Scientist: The target is a DUF406 family protein from Ferrimonas, possibly just one domain of it: MESKTQDLITECCGAYMDVGAVISEEDTVLSLPITAASEADARAEFEKLEAAAKARFADVQTDAQWQQETGTLQARLVFSCAAERLIFEMQLN

The starting design is a minibinder of 84 residues: SRMRIMIMIERSKRILGSPKAIAAFERFANRAMASDRDDEINALANEGKASIAGFSPKTAKHGIALVDGLRDLIIEVKAAERNS

Computed backbone of the complex, before any changes:
Amino acid sequence: MESKTQDLITECCGAYMDVGAVISEEDTVLSLPITAASEADARAEFEKLEAAAKARFADVQTDAQWQQETGTLQARLVFSCAAERLIFEMQLN
Amino acid sequence: SRMRIMIMIERSKRILGSPKAIAAFERFANRAMASDRDDEINALANEGKASIAGFSPKTAKHGIALVDGLRDLIIEVKAAERNS
């Protein structure tokens, strides 16, 4: 039962998943790269996600850093435990 | 979709790690999946959380949250199936 080959997050070559989307099952951090035409647009989208996360898990901590060269907001949500991260992650889909 | 439920179950088992906690969680999951009534699913969740509360503090915290999250997902999915 310790085989990594059954881990869904390692499916096929990794080309499907961007670097920030790989999350270990004990990791409390959800990384969400948000690509947009402008920093303002990306932050507006993140504000919606942050509001949803805090509505369910009040203690979630968030940060985000805009990367001008890629037009991407590197957003992170840090949950109090991995279970909360998983629950929110499944809510997004 | 029922795919989302199965993915959540498998990932929840990895977070729990403990065979006994996994067994308690699976018992809830299987019984809740077999039910068509939200009040029954909620009662099963309360029963499952009570069973898990007796484990270590870390395991109980994770397990109780995961039972709540799976209960909500199952209710959502079954409601969507009734309306499709």

Where do they meet?

Colleague: Every structure and binding outcome here comes from computational prediction, not measurement. Binder helices 1 and 4 cover a mostly helical site, where the target's nonpolar C81, A82, A83, L86, I87 and M90 are bordered by charged residues. From helix 1, I7, M8 and I15 rest on that patch, while R11 forms salt bridges with target E25 and E89. From helix 4, K61, H62 and L66 cover target C81 and A83, and D72 pairs with target R56.

Scientist: Take that as the working design. What happens with I15Y, H62M and G69V in the binder?

Colleague: I15 sits against target E25, A82 and L86, H62 meets C81 and A83, and G69 grazes R56 and I87. Predicted binding is much weaker, with no reliable placement of the binder. Crowding by tyrosine or valine is plausible, but the three effects cannot be separated.

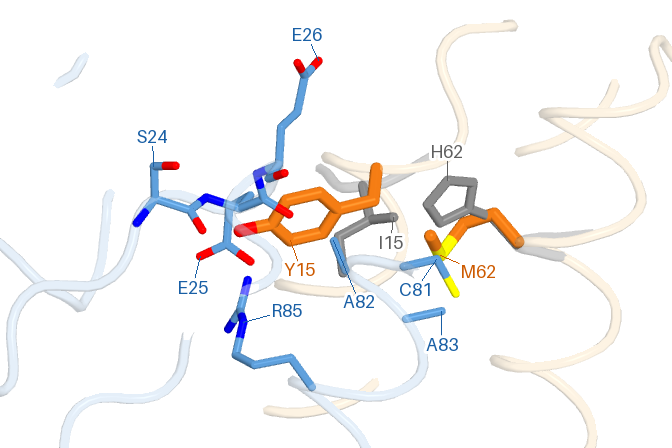
I15Y and H62M near target E25, C81, A82 and A83, with old side chains gray, new ones orange and target residues blue. In every panel, a dashed line is a polar contact in that particular model; some don't hold up in repeat predictions, and the text doesn't count them.

Scientist: What about A65S alone?

Colleague: A65, on helix 4, lightly touches target A83 and I87. The modelled interaction gets weaker, and the binder's position becomes uncertain. A hydroxyl may be poorly accommodated so near those nonpolar side chains.

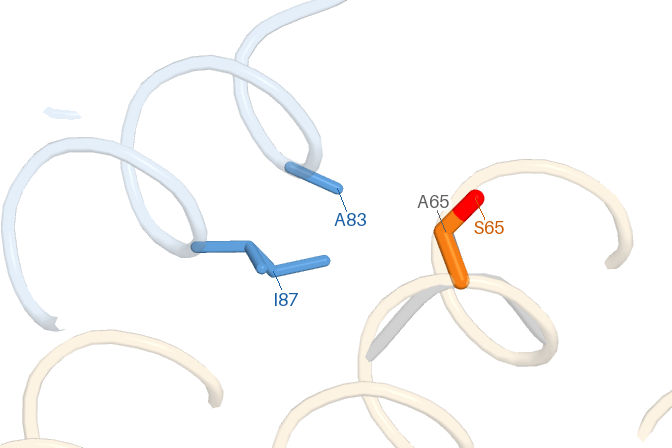
A65S beside target A83 and I87.

Scientist: And R4K, R14F and H62F together?

Colleague: On helix 1, R4 hydrogen bonds to the target backbone at M90 and N93, and R14 leans on E25. H62 covers target C81 and A83. Predicted affinity decreases sharply, leaving no clear binding arrangement. Lysine may not reproduce arginine's hydrogen bonds, and the phenyl rings may suit their surroundings poorly.

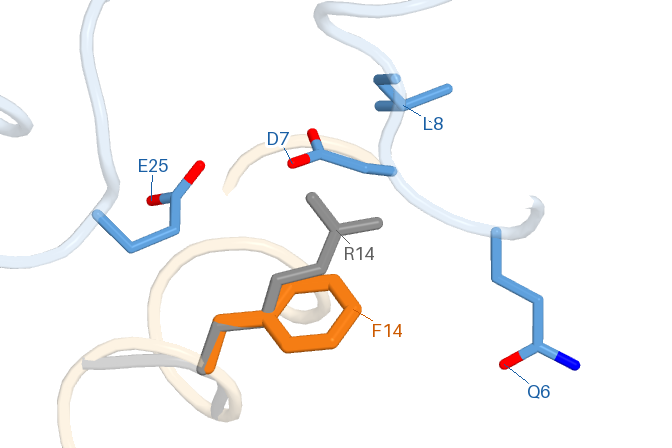
R14F with target Q6, D7, L8 and E25.

Scientist: How does a design with R4D, I7V and R11Y fare?

Colleague: R4 bonds to the target backbone, I7 touches target M90, and R11 lies against L86 while bridging E25 and E89. The combination is predicted to be very damaging, and no dependable complex emerges. Removing two positive charges and adding a negative one probably works against the target's glutamates.

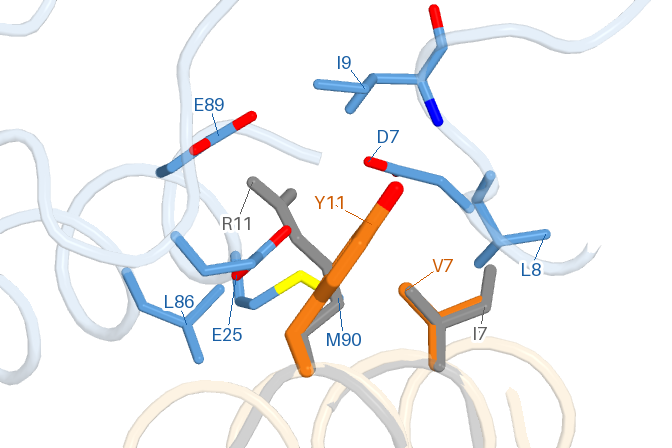
R11Y and I7V near target E25, L86, E89 and M90.

Scientist: What does G69Q do by itself?

Colleague: G69, on helix 4, only just reaches target R56 and I87. With glutamine, predicted binding is weaker and the contacts are unresolved. There may be too little room for a long side chain.

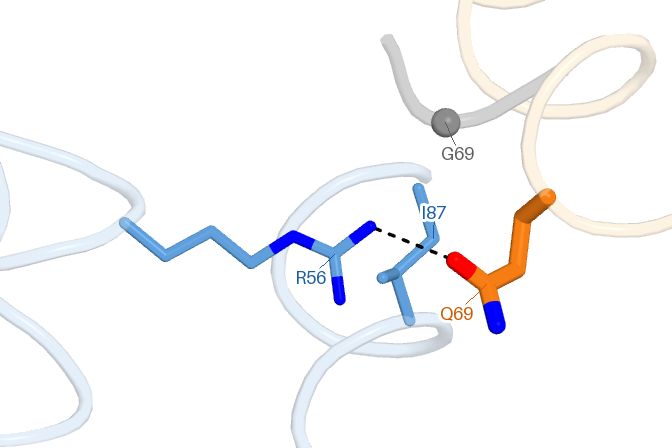
G69Q beside target R56 and I87.

Scientist: Suppose the substitutions are R4A, R11D and K61F.

Colleague: R4 supplies hydrogen bonds, R11 two salt bridges, and K61 a contact with target C81. The modelled interaction gets far weaker, without a trustworthy pose. Aspartate would probably repel target E25 and E89, though the other substitutions may contribute.

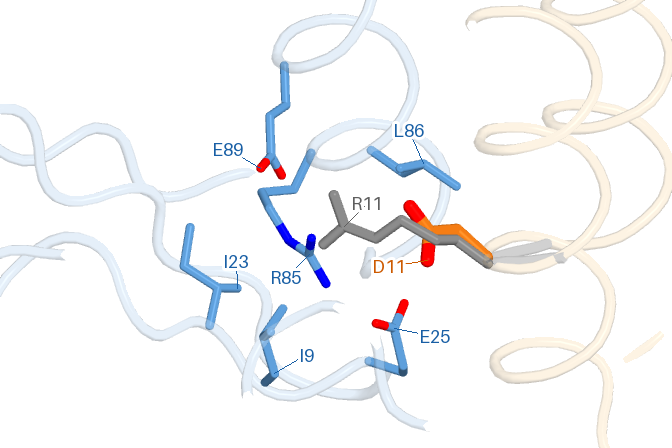
R11D among target E25, R85, L86 and E89.

Scientist: What about R14Y, I15L and A65K?

Colleague: R14 touches target E25, I15 meets E25, A82 and L86, and A65 brushes A83 and I87. These are predicted to be tolerated, with about the same binding, so they are not kept. In a shifted pose, Y14 grazes target I23, L15 retains A82 and L86, and K65 touches C81 and forms a salt bridge with E84. That new pairing may offset the lost contacts.

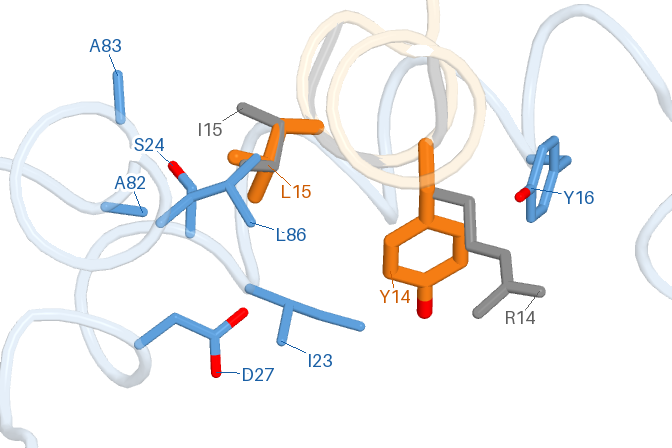
I15L and R14Y with target I23, A82, A83 and L86.

Scientist: And I15E alone?

Colleague: I15 nestles between target E25, A82 and L86. Predicted affinity decreases greatly, and the binder cannot be placed with confidence. The likely trouble is a negative charge set against nonpolar surface, next to another glutamate.

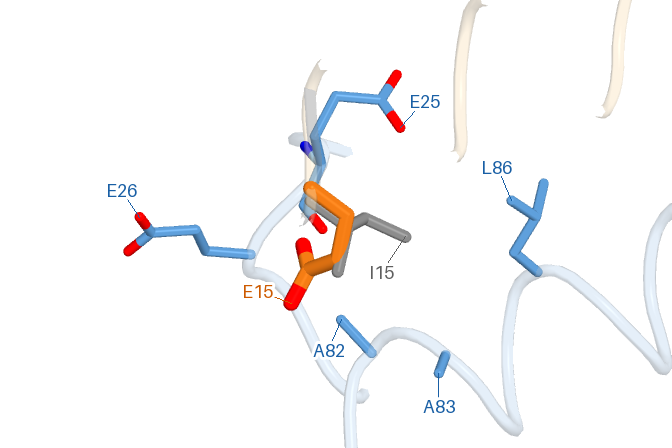
I15E near target E25, E26, A82 and L86.

Scientist: What if I15L comes with R4F and G69S?

Colleague: Besides I15's contacts, this involves R4's bonds to the target backbone and G69's glancing contact with R56 and I87. Predicted binding is essentially unchanged, and the working design stays. The binder shifts: F4 rests on target M90, L15 on E26, A82, A83 and L86, and S69 on I87. Binder D72 loses its salt bridge to R56, perhaps cancelling any benefit from the new packing.

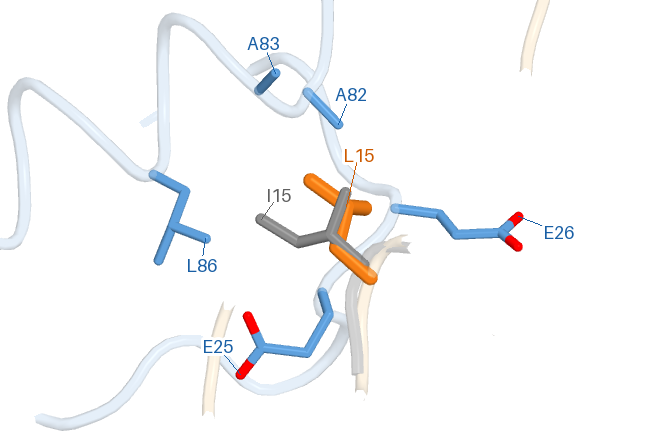
I15L with target E26, A82, A83 and L86.

Scientist: How about R11E, A65G and L66K?

Colleague: R11 pairs with target E25 and E89, A65 skims A83 and I87, and L66 lies on A83. This set is predicted to be severely damaging, with no settled arrangement. Charge reversal, a helix-loosening glycine and a lysine on nonpolar surface could each be responsible.

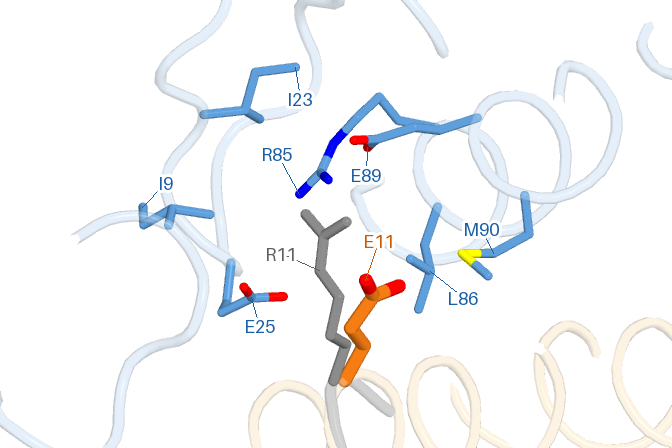
R11E near target E25, R85, L86 and E89.

Scientist: What comes of M8L, R11Y and R14N?

Colleague: All are on helix 1, where M8 touches target M90, R11 bridges the two glutamates, and R14 meets E25. The modelled interaction gets weaker, and the new contacts are uncertain. Tyrosine cannot form salt bridges, which may account for part of the loss.

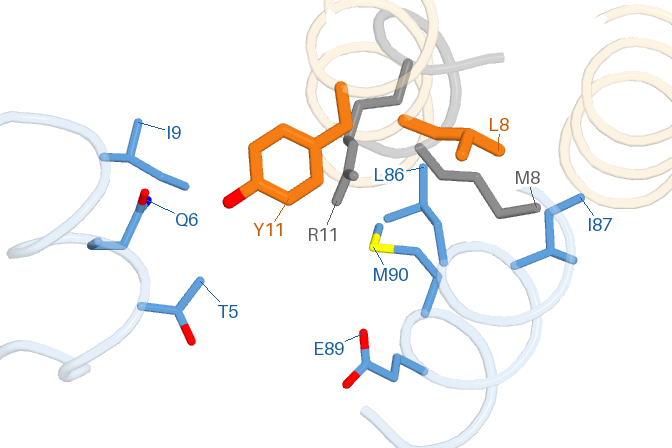
R11Y and M8L with target L86, I87, E89 and M90.

Scientist: And the single substitution I15A?

Colleague: The isoleucine reaches target E25, A82 and L86. With alanine, predicted binding is far weaker and no pose is convincing. Alanine adds no charge and suits helices, so the missing nonpolar bulk is the likely cause.

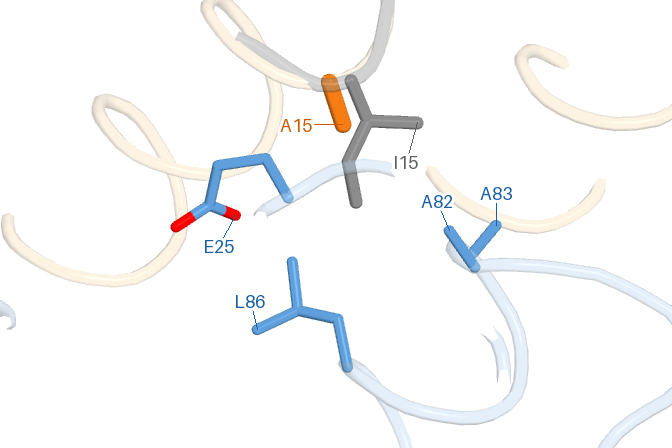
I15A beside target E25, A82, A83 and L86.

Scientist: What does L73R do?

Colleague: L73, on helix 4, has no consistent contact with the target. Predicted affinity increases greatly, and this becomes the working design. R73 merely brushes target N93, while binder R4 loses its hydrogen bond to the M90 backbone. The contacts do not explain so large a gain.

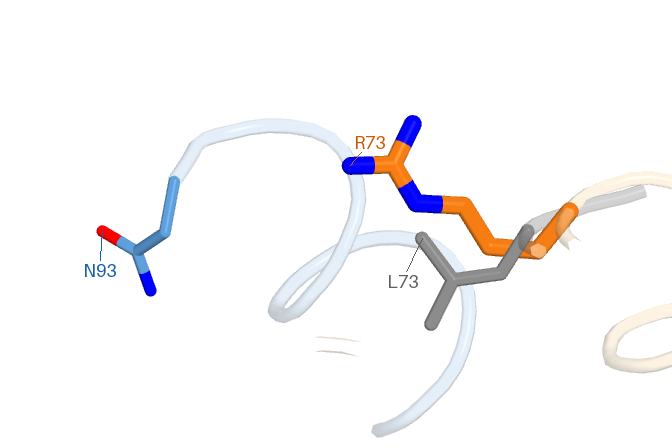
L73R beside target N93.

Scientist: With R73 in place, what about T59I?

Colleague: T59 is also on helix 4 and lacks a steady target partner. The substitution is predicted to be damaging and is dropped. Isoleucine makes no lasting contact either, so the interface offers no clear reason.

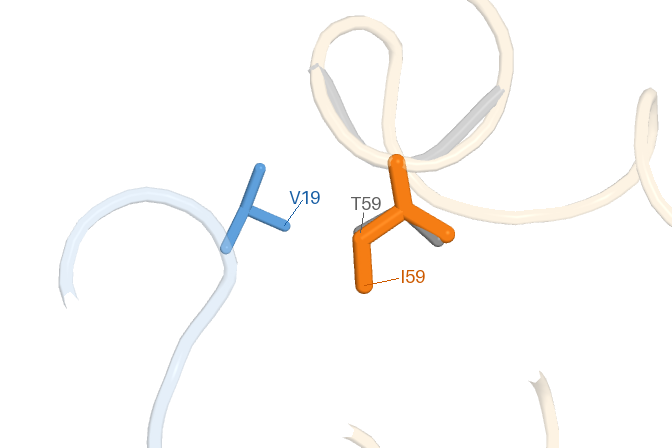
T59I with target V19.

Scientist: What happens with R11Y as the only change to the working design?

Colleague: R11 lies against target E25 and L86 and forms salt bridges with E25 and E89, despite the nearby positive R85. The modelled interaction gets much weaker, leaving the binder without a defined position. This suggests that an aromatic ring cannot stand in for the charge pairing.

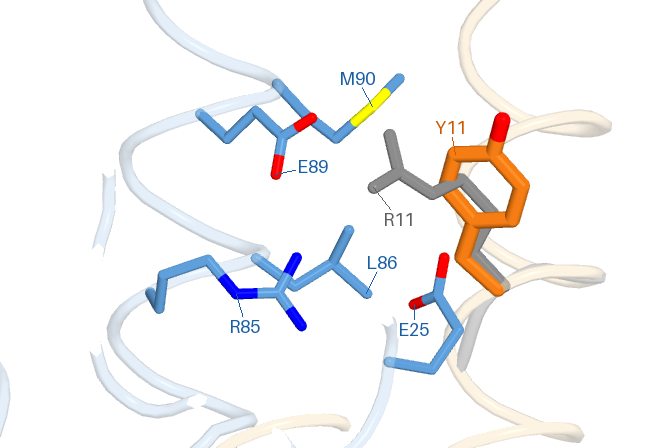
R11Y among target E25, R85, L86, E89 and M90.

Scientist: And R11A?

Colleague: It replaces the same arginine, spanning target E25, L86 and E89. Predicted affinity decreases steeply, again with no reliable complex. Since a small residue fares like a large one, losing arginine's charge and reach seems a better explanation than crowding.

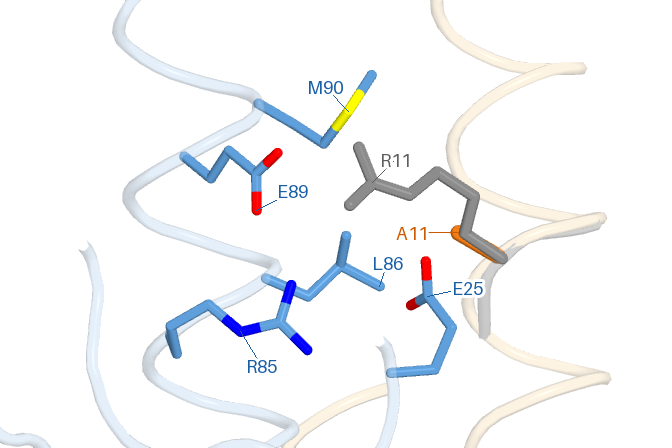
R11A with target E25, L86 and E89.

Scientist: How do R37S, I52L and H62N fare together?

Colleague: R37, in a loop, and I52, on helix 3, make no regular target contact, while H62 now touches target C81, A82 and A83. The set is predicted to be advantageous, and all three join the working design. N62 rests on target A83 and hydrogen bonds to its backbone, and binder K61 gains a hydrogen bond to S80. S37 and L52 still have no steady partners. The new bonds are a plausible cause, although no design isolates H62N.

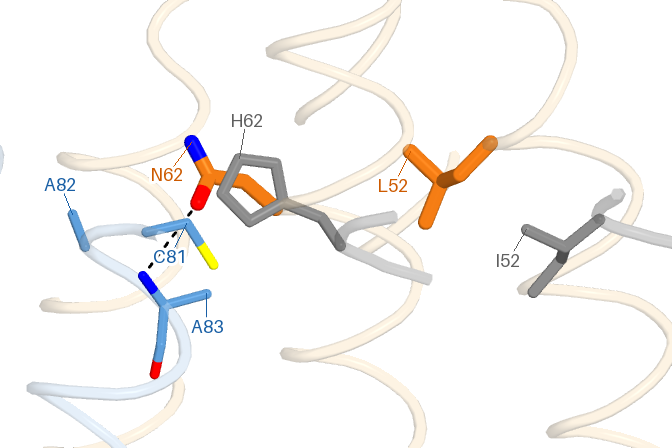
H62N and I52L, with target C81, A82 and A83.

Scientist: From there, what about I15V, N62Y and D68Y?

Colleague: I15 contacts target E25, A82 and L86, N62 bonds to A83, and D68, on helix 4, has no stable contact. Predicted binding is much weaker. The binder sits differently, with V15 on target A82 and A83, and Y68 still unengaged. Y62 touches target C81, A83, E84 and I87 and hydrogen bonds to E84. Those additions apparently fail to make up for the backbone bond and position 15's hold on L86.

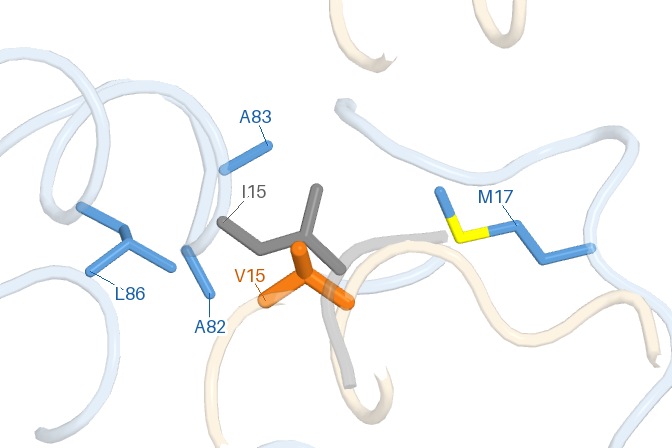
I15V near target M17, A82, A83 and L86.

Scientist: And R11Q, K61E and L66P?

Colleague: R11 bridges the target's glutamates and touches L86 and M90, K61 engages S80 and C81, and L66 covers A83. Together they are predicted to be highly damaging, and no credible pose remains. Glutamine lacks the charge, glutamate may disturb the S80 bond, and proline probably distorts helix 4.

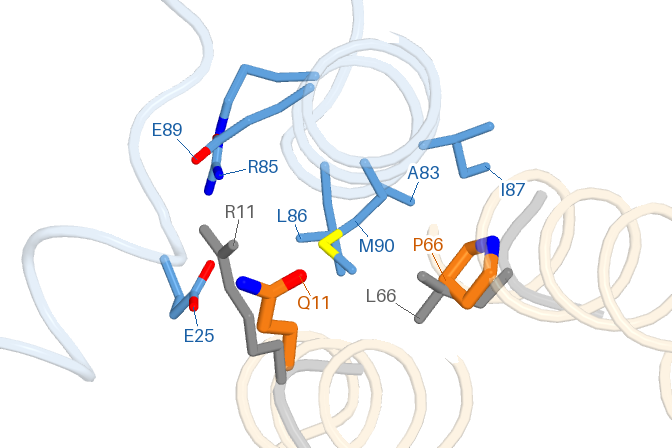
R11Q and L66P with target E25, A83, L86 and E89.

Scientist: Which design comes out best overall?

Colleague: The one carrying R37S, I52L, H62N and L73R. Its interface is confidently modelled, and its predicted binding is far stronger than at the start: SRMRIMIMIERSKRILGSPKAIAAFERFANRAMASDSDDEINALANEGKASLAGFSPKTAKNGIALVDGLRDRIIEVKAAERNS

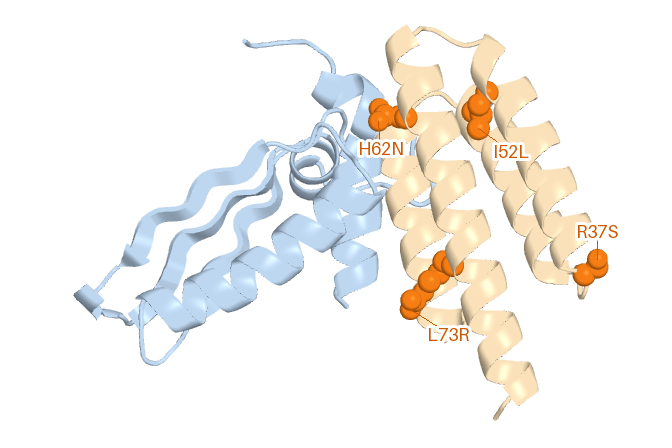
The whole final complex, with the target pale blue, the binder pale orange and side chains that differ from the start as orange spheres.

Scientist: So what does this target want from a binder?

Colleague: The predictions favor nonpolar cover for the central patch, with matching polar groups around it. The clearest preferences are on binder helix 1: arginine at 11, to pair with target E25 and E89, and a medium-sized aliphatic residue at 15, against A82 and L86. Isoleucine serves there, and leucine is tolerated in combination. The best design also keeps M8 on target I87 and M90, R14 on E25, and R4 once more bonded to the M90 backbone.

On helix 4, the favored arrangement has K61 bonding to target S80, N62 to the A83 backbone, L66 resting on A83, and D72 paired with R56, though none is tested alone. Arginine at 73 gives a large predicted gain for unclear reasons.

The predictions argue against removing or reversing the charge at binder position 11, shrinking position 15 or making it acidic, and the substitutions A65S, G69Q and T59I. Extra contacts offer no predicted advantage in the designs where the binder moves and gives up existing ones.